# Side-chain replacements in a minibinder against a response regulator protein

The target is a response regulator receiver domain-containing protein from Gammaproteobacteria. The site lies mainly on helices near the C-terminal end of the sequence shown, where hydrophobic side chains sit among polar and acidic ones.

Target sequence: MNKPYLILCVDDEREVLDAVMHDLAPLRSRFELEGAESAEEGIAVIEEWEEEGGQLALILCDHMMPGMQGVDFLIQLNRRSLTKASRKLLLTGQAGLEATISAINQGGLDYYLAKPWQPEELRRVVREQLTGFVLSQGVEVALGYAALLDSEKVFRAVHDQPI

Starting minibinder, 93 residues: EIRIQGLVDPKPDEDLVNNVVDFKYDKDGYLDLYYYDPKDKKIKVKRFKAKLKRFKPNHPFYLFLLTDEDDGSEFILIVELGDGFSEDDLITQ

The predicted pose of the binder on its target:
């Protein structure tokens, strides 16, 4: 049985982490959804999943954390071959314009979301980002996640498939 | 086991594509799609003209190409056949 793709949420504030994971809970039907309270814990979760044959699909990370800050963590993940394709999202109330621009320019950020967030907006963005990632892994892979992905994009990918 | 992987369409009907629970495909080429309607809090059925296609040789995914004959809406229902099941097992008697 193939390991599900991992979705990782990273925030040093437990209440925020719990709220994000609650809003994303429906994704647990096909994805592994995990939380971490620091970048160090986050990389440990990712590496453990990789050792089990899994892969990180998406990380949603706060910027202002003790130790390594979120932008630097996402940039570091972008340099790792196993996480280069992973979708990298920043969810924060404190990201400055310069930090955001730097992350984009270094290819370490795919999307920025401000706190506080609307659950529907969060779910929409995560669905769109997951669709891009899963389709990049192959149309046949995306068929196995179709219920949780952007319906139009999956339809078009299947419809345009030479059969 | 026969597992529904999802229902997709080019112009999303979010209630339908997000709430599929089961299907029955008959020998006359029609598919009854069972879905949860959150407004009415009930399981409802919608009937489509269906064409069944295998996604790829030696792959467990099958595609039902669905057309709503009332308005021409198109959907693809994606199902997976588990070990020991064949295409004939998709047909409800």

In the starting model, binder Phe55, Phe61 and Ile78 gather around target Leu143, while binder Val8, Pro10 and Ile76 meet target Phe155. Binder Lys56 forms a salt bridge with target Glu140. All structures and effects described here are computed, and none has been confirmed by experiment. Each candidate is built on, and compared with, the best design so far, called the parent.

## 1. Phe55Ile/Phe61Leu

Predicted affinity is much lower with Phe55Ile/Phe61Leu. In the parent, loop residue Phe55 lies against target Val139, Glu140 and Leu143, and strand residue Phe61 covers target Leu143 and Gly144. The candidate cannot be placed reliably on the target. Smaller aliphatic side chains may fill this surface less well than rings, although the two effects cannot be separated.

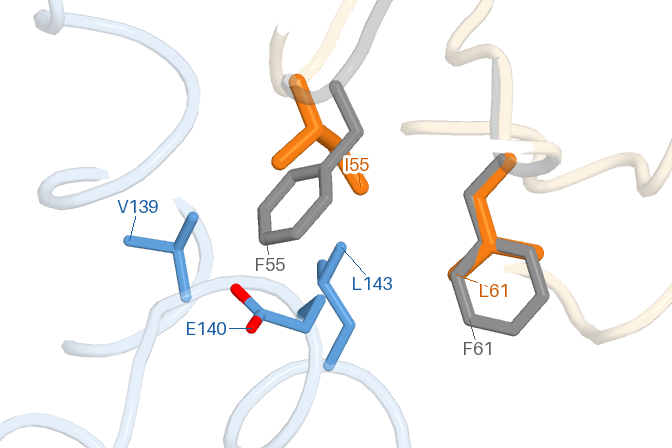
Phe55Ile/Phe61Leu near target Val139, Glu140 and Leu143, with the parent overlaid on the new pose, old side chains in gray, new ones in orange and target residues in blue. The close-ups each come from a single predicted structure, whose polar contacts are dashed; some don't hold up in repeat predictions, and the text doesn't count them.

## 2. Asp9Ser

Asp9Ser is predicted to strengthen binding, and this candidate becomes the parent. Asp9, in a binder loop, hydrogen-bonds to target Ser151. Serine retains only the backbone part of that interaction but adds a backbone-to-backbone hydrogen bond with target Glu152, which loses its contact with binder Pro12. A small, neutral side chain plausibly lets the loop approach the acidic Glu152 more easily.

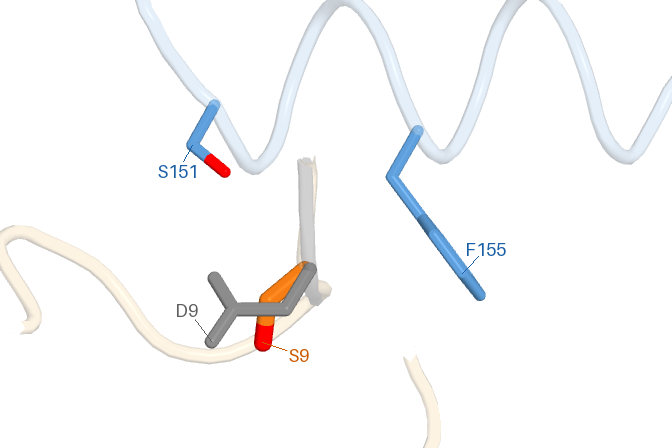
Asp9Ser beside target Ser151 and Phe155.

## 3. Arg3Trp/Ser9Arg

The calculation strongly disfavors Arg3Trp/Ser9Arg. Arg3, on the binder's first strand, sits near the like charge of target Arg30, while Ser9 bonds to target Ser151 and Glu152. No dependable binding mode emerges. Any relief of repulsion may be outweighed by added bulk at either position.

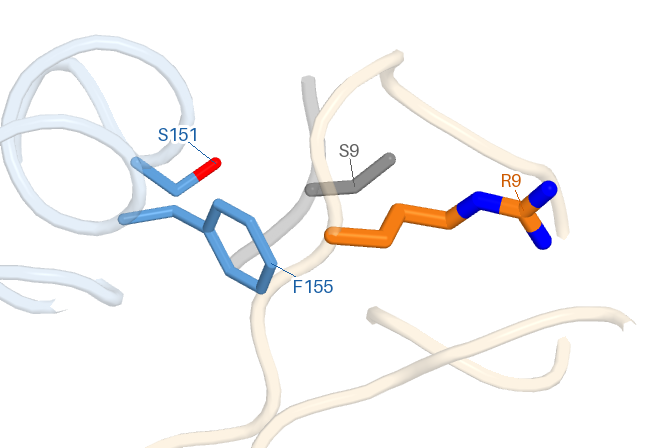
Ser9Arg with target Ser151 and Phe155.

## 4. Leu7Val/Ser9Arg

Leu7Val/Ser9Arg is predicted to weaken binding greatly. Binder strand position 7 only grazes target Ser151, whether it holds leucine or valine. Arg9 keeps the backbone hydrogen bond to Ser151 but lacks the one to target Glu152. That loss suggests arginine is the costlier replacement, though it is not tested alone.

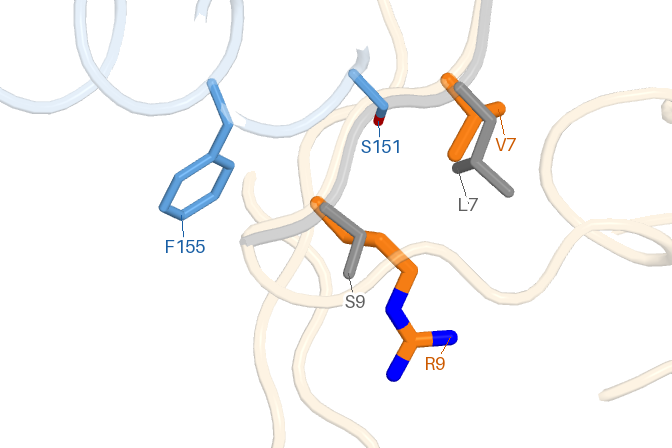
Leu7Val/Ser9Arg next to target Ser151 and Phe155.

## 5. Gln5Tyr/His59Arg

With Gln5Tyr/His59Arg, predicted affinity falls sharply. The parent's Gln5 pairs its strand backbone with that of target Ala147, and loop residue His59 rests on and hydrogen-bonds to target Glu140. Arginine might seem a natural partner for glutamate, but the modelled complex is too uncertain to explain the decline.

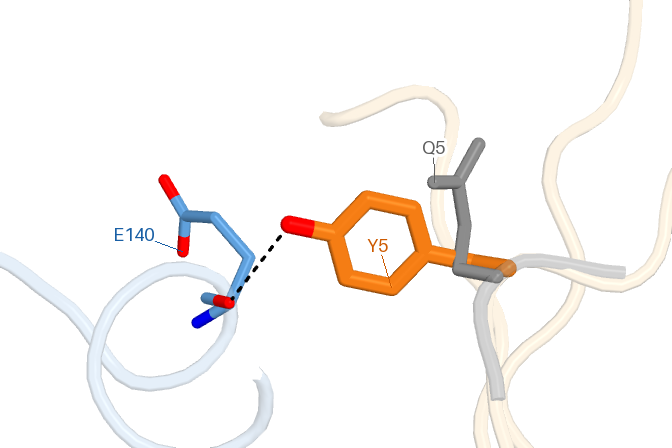
Gln5Tyr with target Glu140, the parent superimposed on the new pose.

## 6. Val8Leu/Glu74Leu

Val8Leu/Glu74Leu lowers predicted affinity. On the binder's first strand, Val8 nestles against target Ser151, Val154 and Phe155, whereas leucine no longer touches Ser151. Binder position 74, on the sixth strand, contacts Phe155 before and after. Compact, β-branched valine may fit this spot better, although removing the glutamate could also contribute.

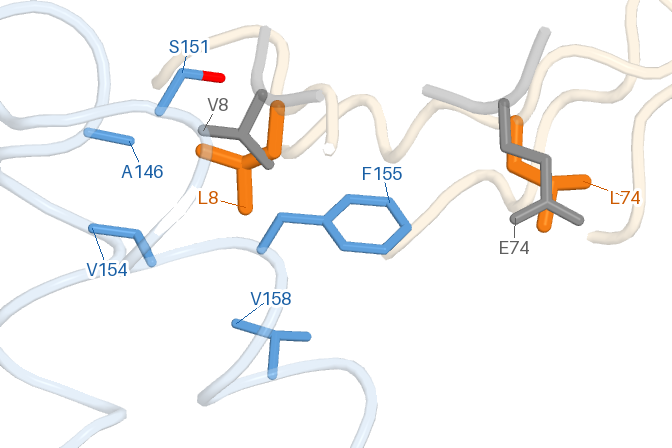
Val8Leu/Glu74Leu among target Ala146, Ser151, Val154, Phe155 and Val158.

## 7. Gln5Phe/Val8Ser

Gln5Phe/Val8Ser is heavily disfavored by the calculation. The replacements affect the strand that bonds to target Ala147 and lies against target Ser151, Val154 and Phe155, and the new complex has no trustworthy arrangement. Serine probably offers too little nonpolar surface to stand in for valine, while the phenylalanine's role is unresolved.

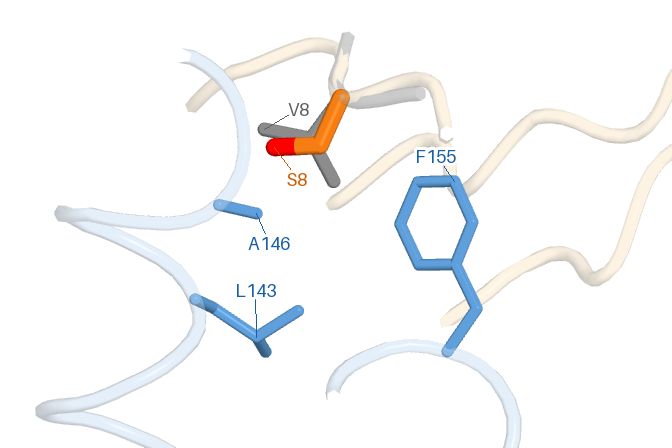
Val8Ser with target Leu143, Ala146 and Phe155, the parent overlaid on the new pose.

## 8. Ser9Leu/Ile78Leu

Much weaker binding is predicted for Ser9Leu/Ile78Leu. In the parent, Ser9 ties its loop to target Ser151 and Glu152, and Ile78 reaches from the sixth strand to target Leu143. The candidate's placement is uncertain. Leucine could crowd the loop, or its different branching could disturb the fit at Leu143.

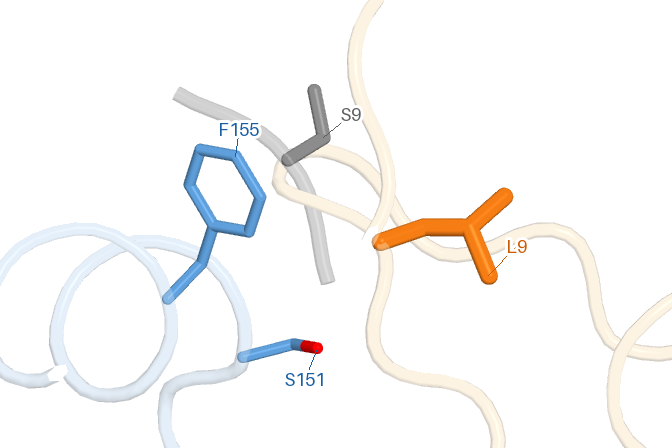
Ser9Leu alongside target Ser151 and Phe155.

## 9. Val8Tyr/Phe55Lys

Val8Tyr/Phe55Lys gives far lower predicted affinity. Binder Val8 normally serves the patch around target Phe155, and binder Phe55 the patch around target Leu143. With both replaced, the model settles on no convincing complex. Tyrosine may be too large for the first patch, and lysine too polar for the second.

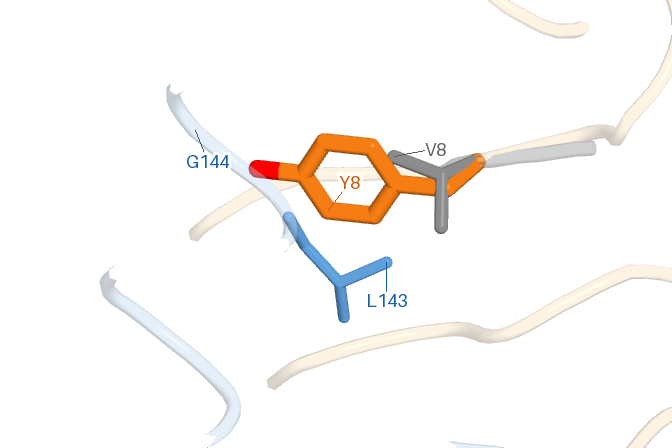
Val8Tyr with target Leu143 and Gly144, the parent laid over the new pose.

## 10. Ser9Glu/Phe61Tyr

Ser9Glu/Phe61Tyr is predicted to weaken binding substantially. Binder Glu9 holds the backbone bond to target Ser151 but loses the one to Glu152. Binder Tyr61 stays on target Leu143 without touching Gly144, and binder Lys53 gains contact with target Ile163. A longer, negative side chain near Glu152 is a plausible liability, but the pairing leaves the cause open.

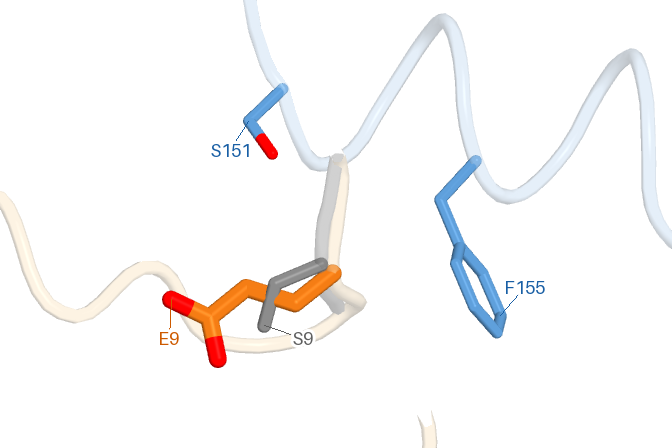
Ser9Glu near target Ser151 and Phe155.

## 11. Gln5Tyr/Val8Pro

The calculation disfavors Gln5Tyr/Val8Pro. Binder Tyr5 preserves the backbone bond with target Ala147 and adds packing against Gly144, while binder Pro8 touches the same residues as valine. Binder Lys53 and Ile76 also gain contacts with target Ile163 and His159, respectively. These contacts do not explain the result; proline may strain the strand.

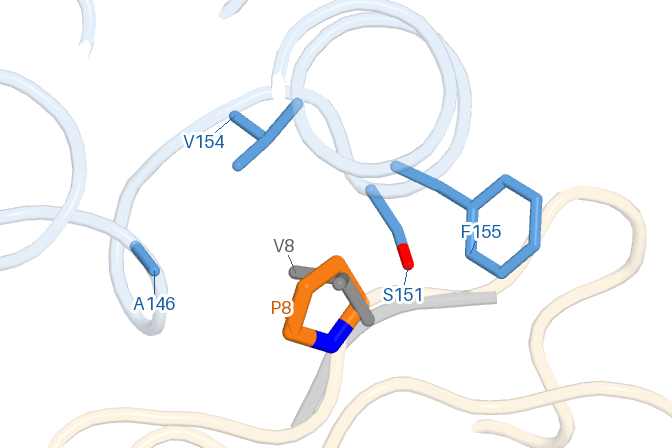
Val8Pro among target Ala146, Ser151, Val154 and Phe155.

## 12. Phe75Asn/Ile78Glu

Predicted affinity drops steeply with Phe75Asn/Ile78Glu. On the parent's sixth strand, Phe75 only brushes target Phe155, while Ile78 sits against target Leu143. The new contacts cannot be assigned with confidence. Burying a carboxylate against leucine is likely to be costly, and losing the aromatic ring may unsettle the binder itself.

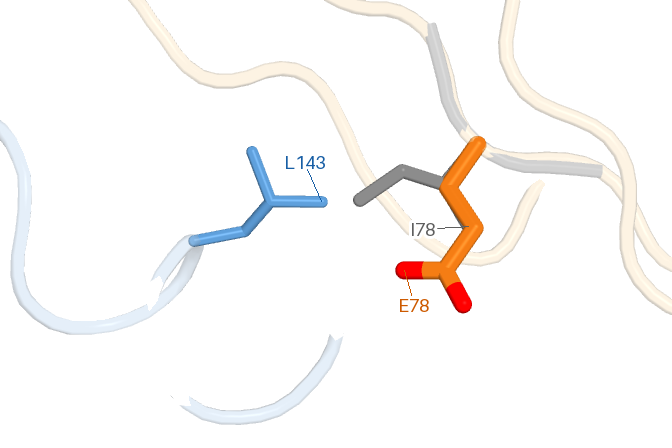
Ile78Glu with target Leu143, the parent superimposed on the new pose.

## 13. Val8Leu/Ile76Leu

For Val8Leu/Ile76Leu, predicted binding is far weaker. Binder Val8 and Ile76 both contact target Phe155, with Ile76 also reaching target Val158. Although both replacements remain hydrophobic, no reliable docked arrangement results. Shape, or the strand preference of β-branched residues, may therefore matter here.

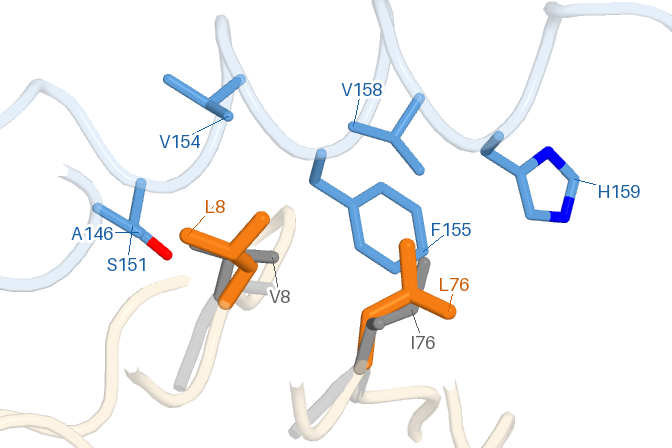
Val8Leu/Ile76Leu with target Ala146, Ser151, Val154, Phe155, Val158 and His159.

## 14. Leu65Phe/Phe75Tyr

Predicted affinity is higher with Leu65Phe/Phe75Tyr, and both replacements join Ser9 in the parent. Leu65, on the binder's fifth strand, has no consistent target contact, whereas phenylalanine reaches target Ile163. Binder position 75 remains marginal to target Phe155. The new hydrophobic contact is the likelier source of the gain, but neither replacement is isolated.

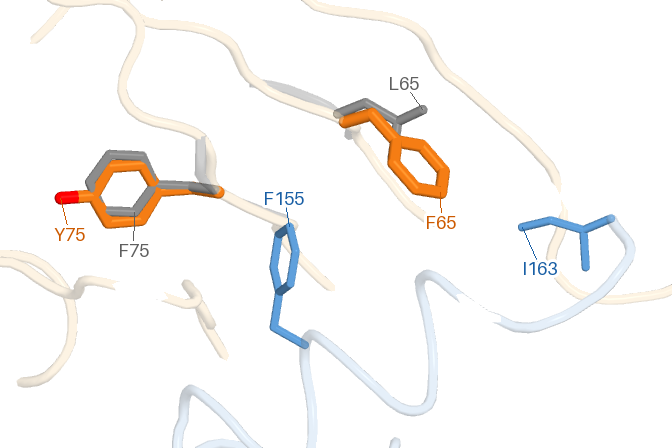
Leu65Phe/Phe75Tyr beside target Phe155 and Ile163.

## 15. His59Ser/Phe61Tyr

His59Ser/Phe61Tyr is favored by the calculation and is carried forward. In this parent, His59 makes only glancing contact with target Glu140, whereas Ser59 hydrogen-bonds to it. Binder Tyr61 keeps the packing on target Leu143 and Gly144 and extends it to Glu140, and binder Phe55 gains contact with target Gln161.

Hydroxyl-bearing side chains may suit this acidic edge of the hydrophobic patch, though their separate contributions are unknown. Tyr61 also occurs in the disfavored candidate 10, which suggests that Glu9 causes that loss or that tyrosine depends on the accompanying residues.

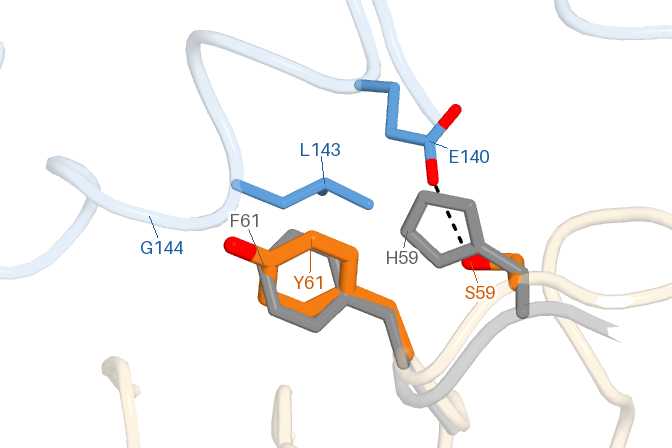
His59Ser/Phe61Tyr near target Glu140, Leu143 and Gly144.

## The resulting design

Candidate 15 is the best overall. It carries Asp9Ser/His59Ser/Phe61Tyr/Leu65Phe/Phe75Tyr, has a confidently modelled interface, and has much higher predicted affinity than the starting design.

Final sequence: EIRIQGLVSPKPDEDLVNNVVDFKYDKDGYLDLYYYDPKDKKIKVKRFKAKLKRFKPNSPYYLFFLTDEDDGSEYILIVELGDGFSEDDLITQ

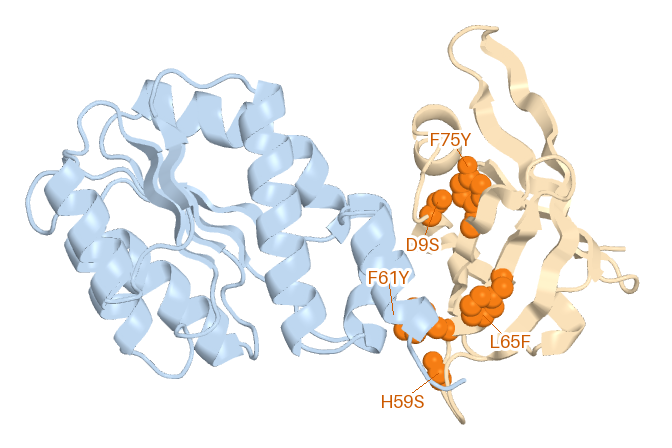
The whole final complex, with the target in pale blue, the binder in pale orange and side chains that differ from the start as orange spheres.

## What the target wants from a binder

The predictions favor closely fitted hydrophobic cover for two target patches. Around target Leu143, the binder supplies aromatic rings at positions 55 and 61, supported by Leu63 and Ile78. Around target Phe155, it supplies β-branched Val8 and Ile76, flanked by Pro10 and Glu74. Binder Phe65 and Lys53 extend the interface to target Ile163.

Among polar contacts, the clearest preference is for a small, neutral serine at binder position 9, with backbone bonds to target Ser151 and Glu152. The favored design also keeps Gln5 bonded to target Arg30 and Ala147, and meets target Glu140 with a positive charge at position 56 and a hydroxyl at position 59.

The calculation disfavors candidates with bulky or charged residues at binder position 9, departures from valine at 8 or isoleucine at 76 and 78, aromatic residues at 5, or loss of the ring at 55. These cautions rest mostly on paired replacements, so they apply more firmly to the combinations than to any single residue.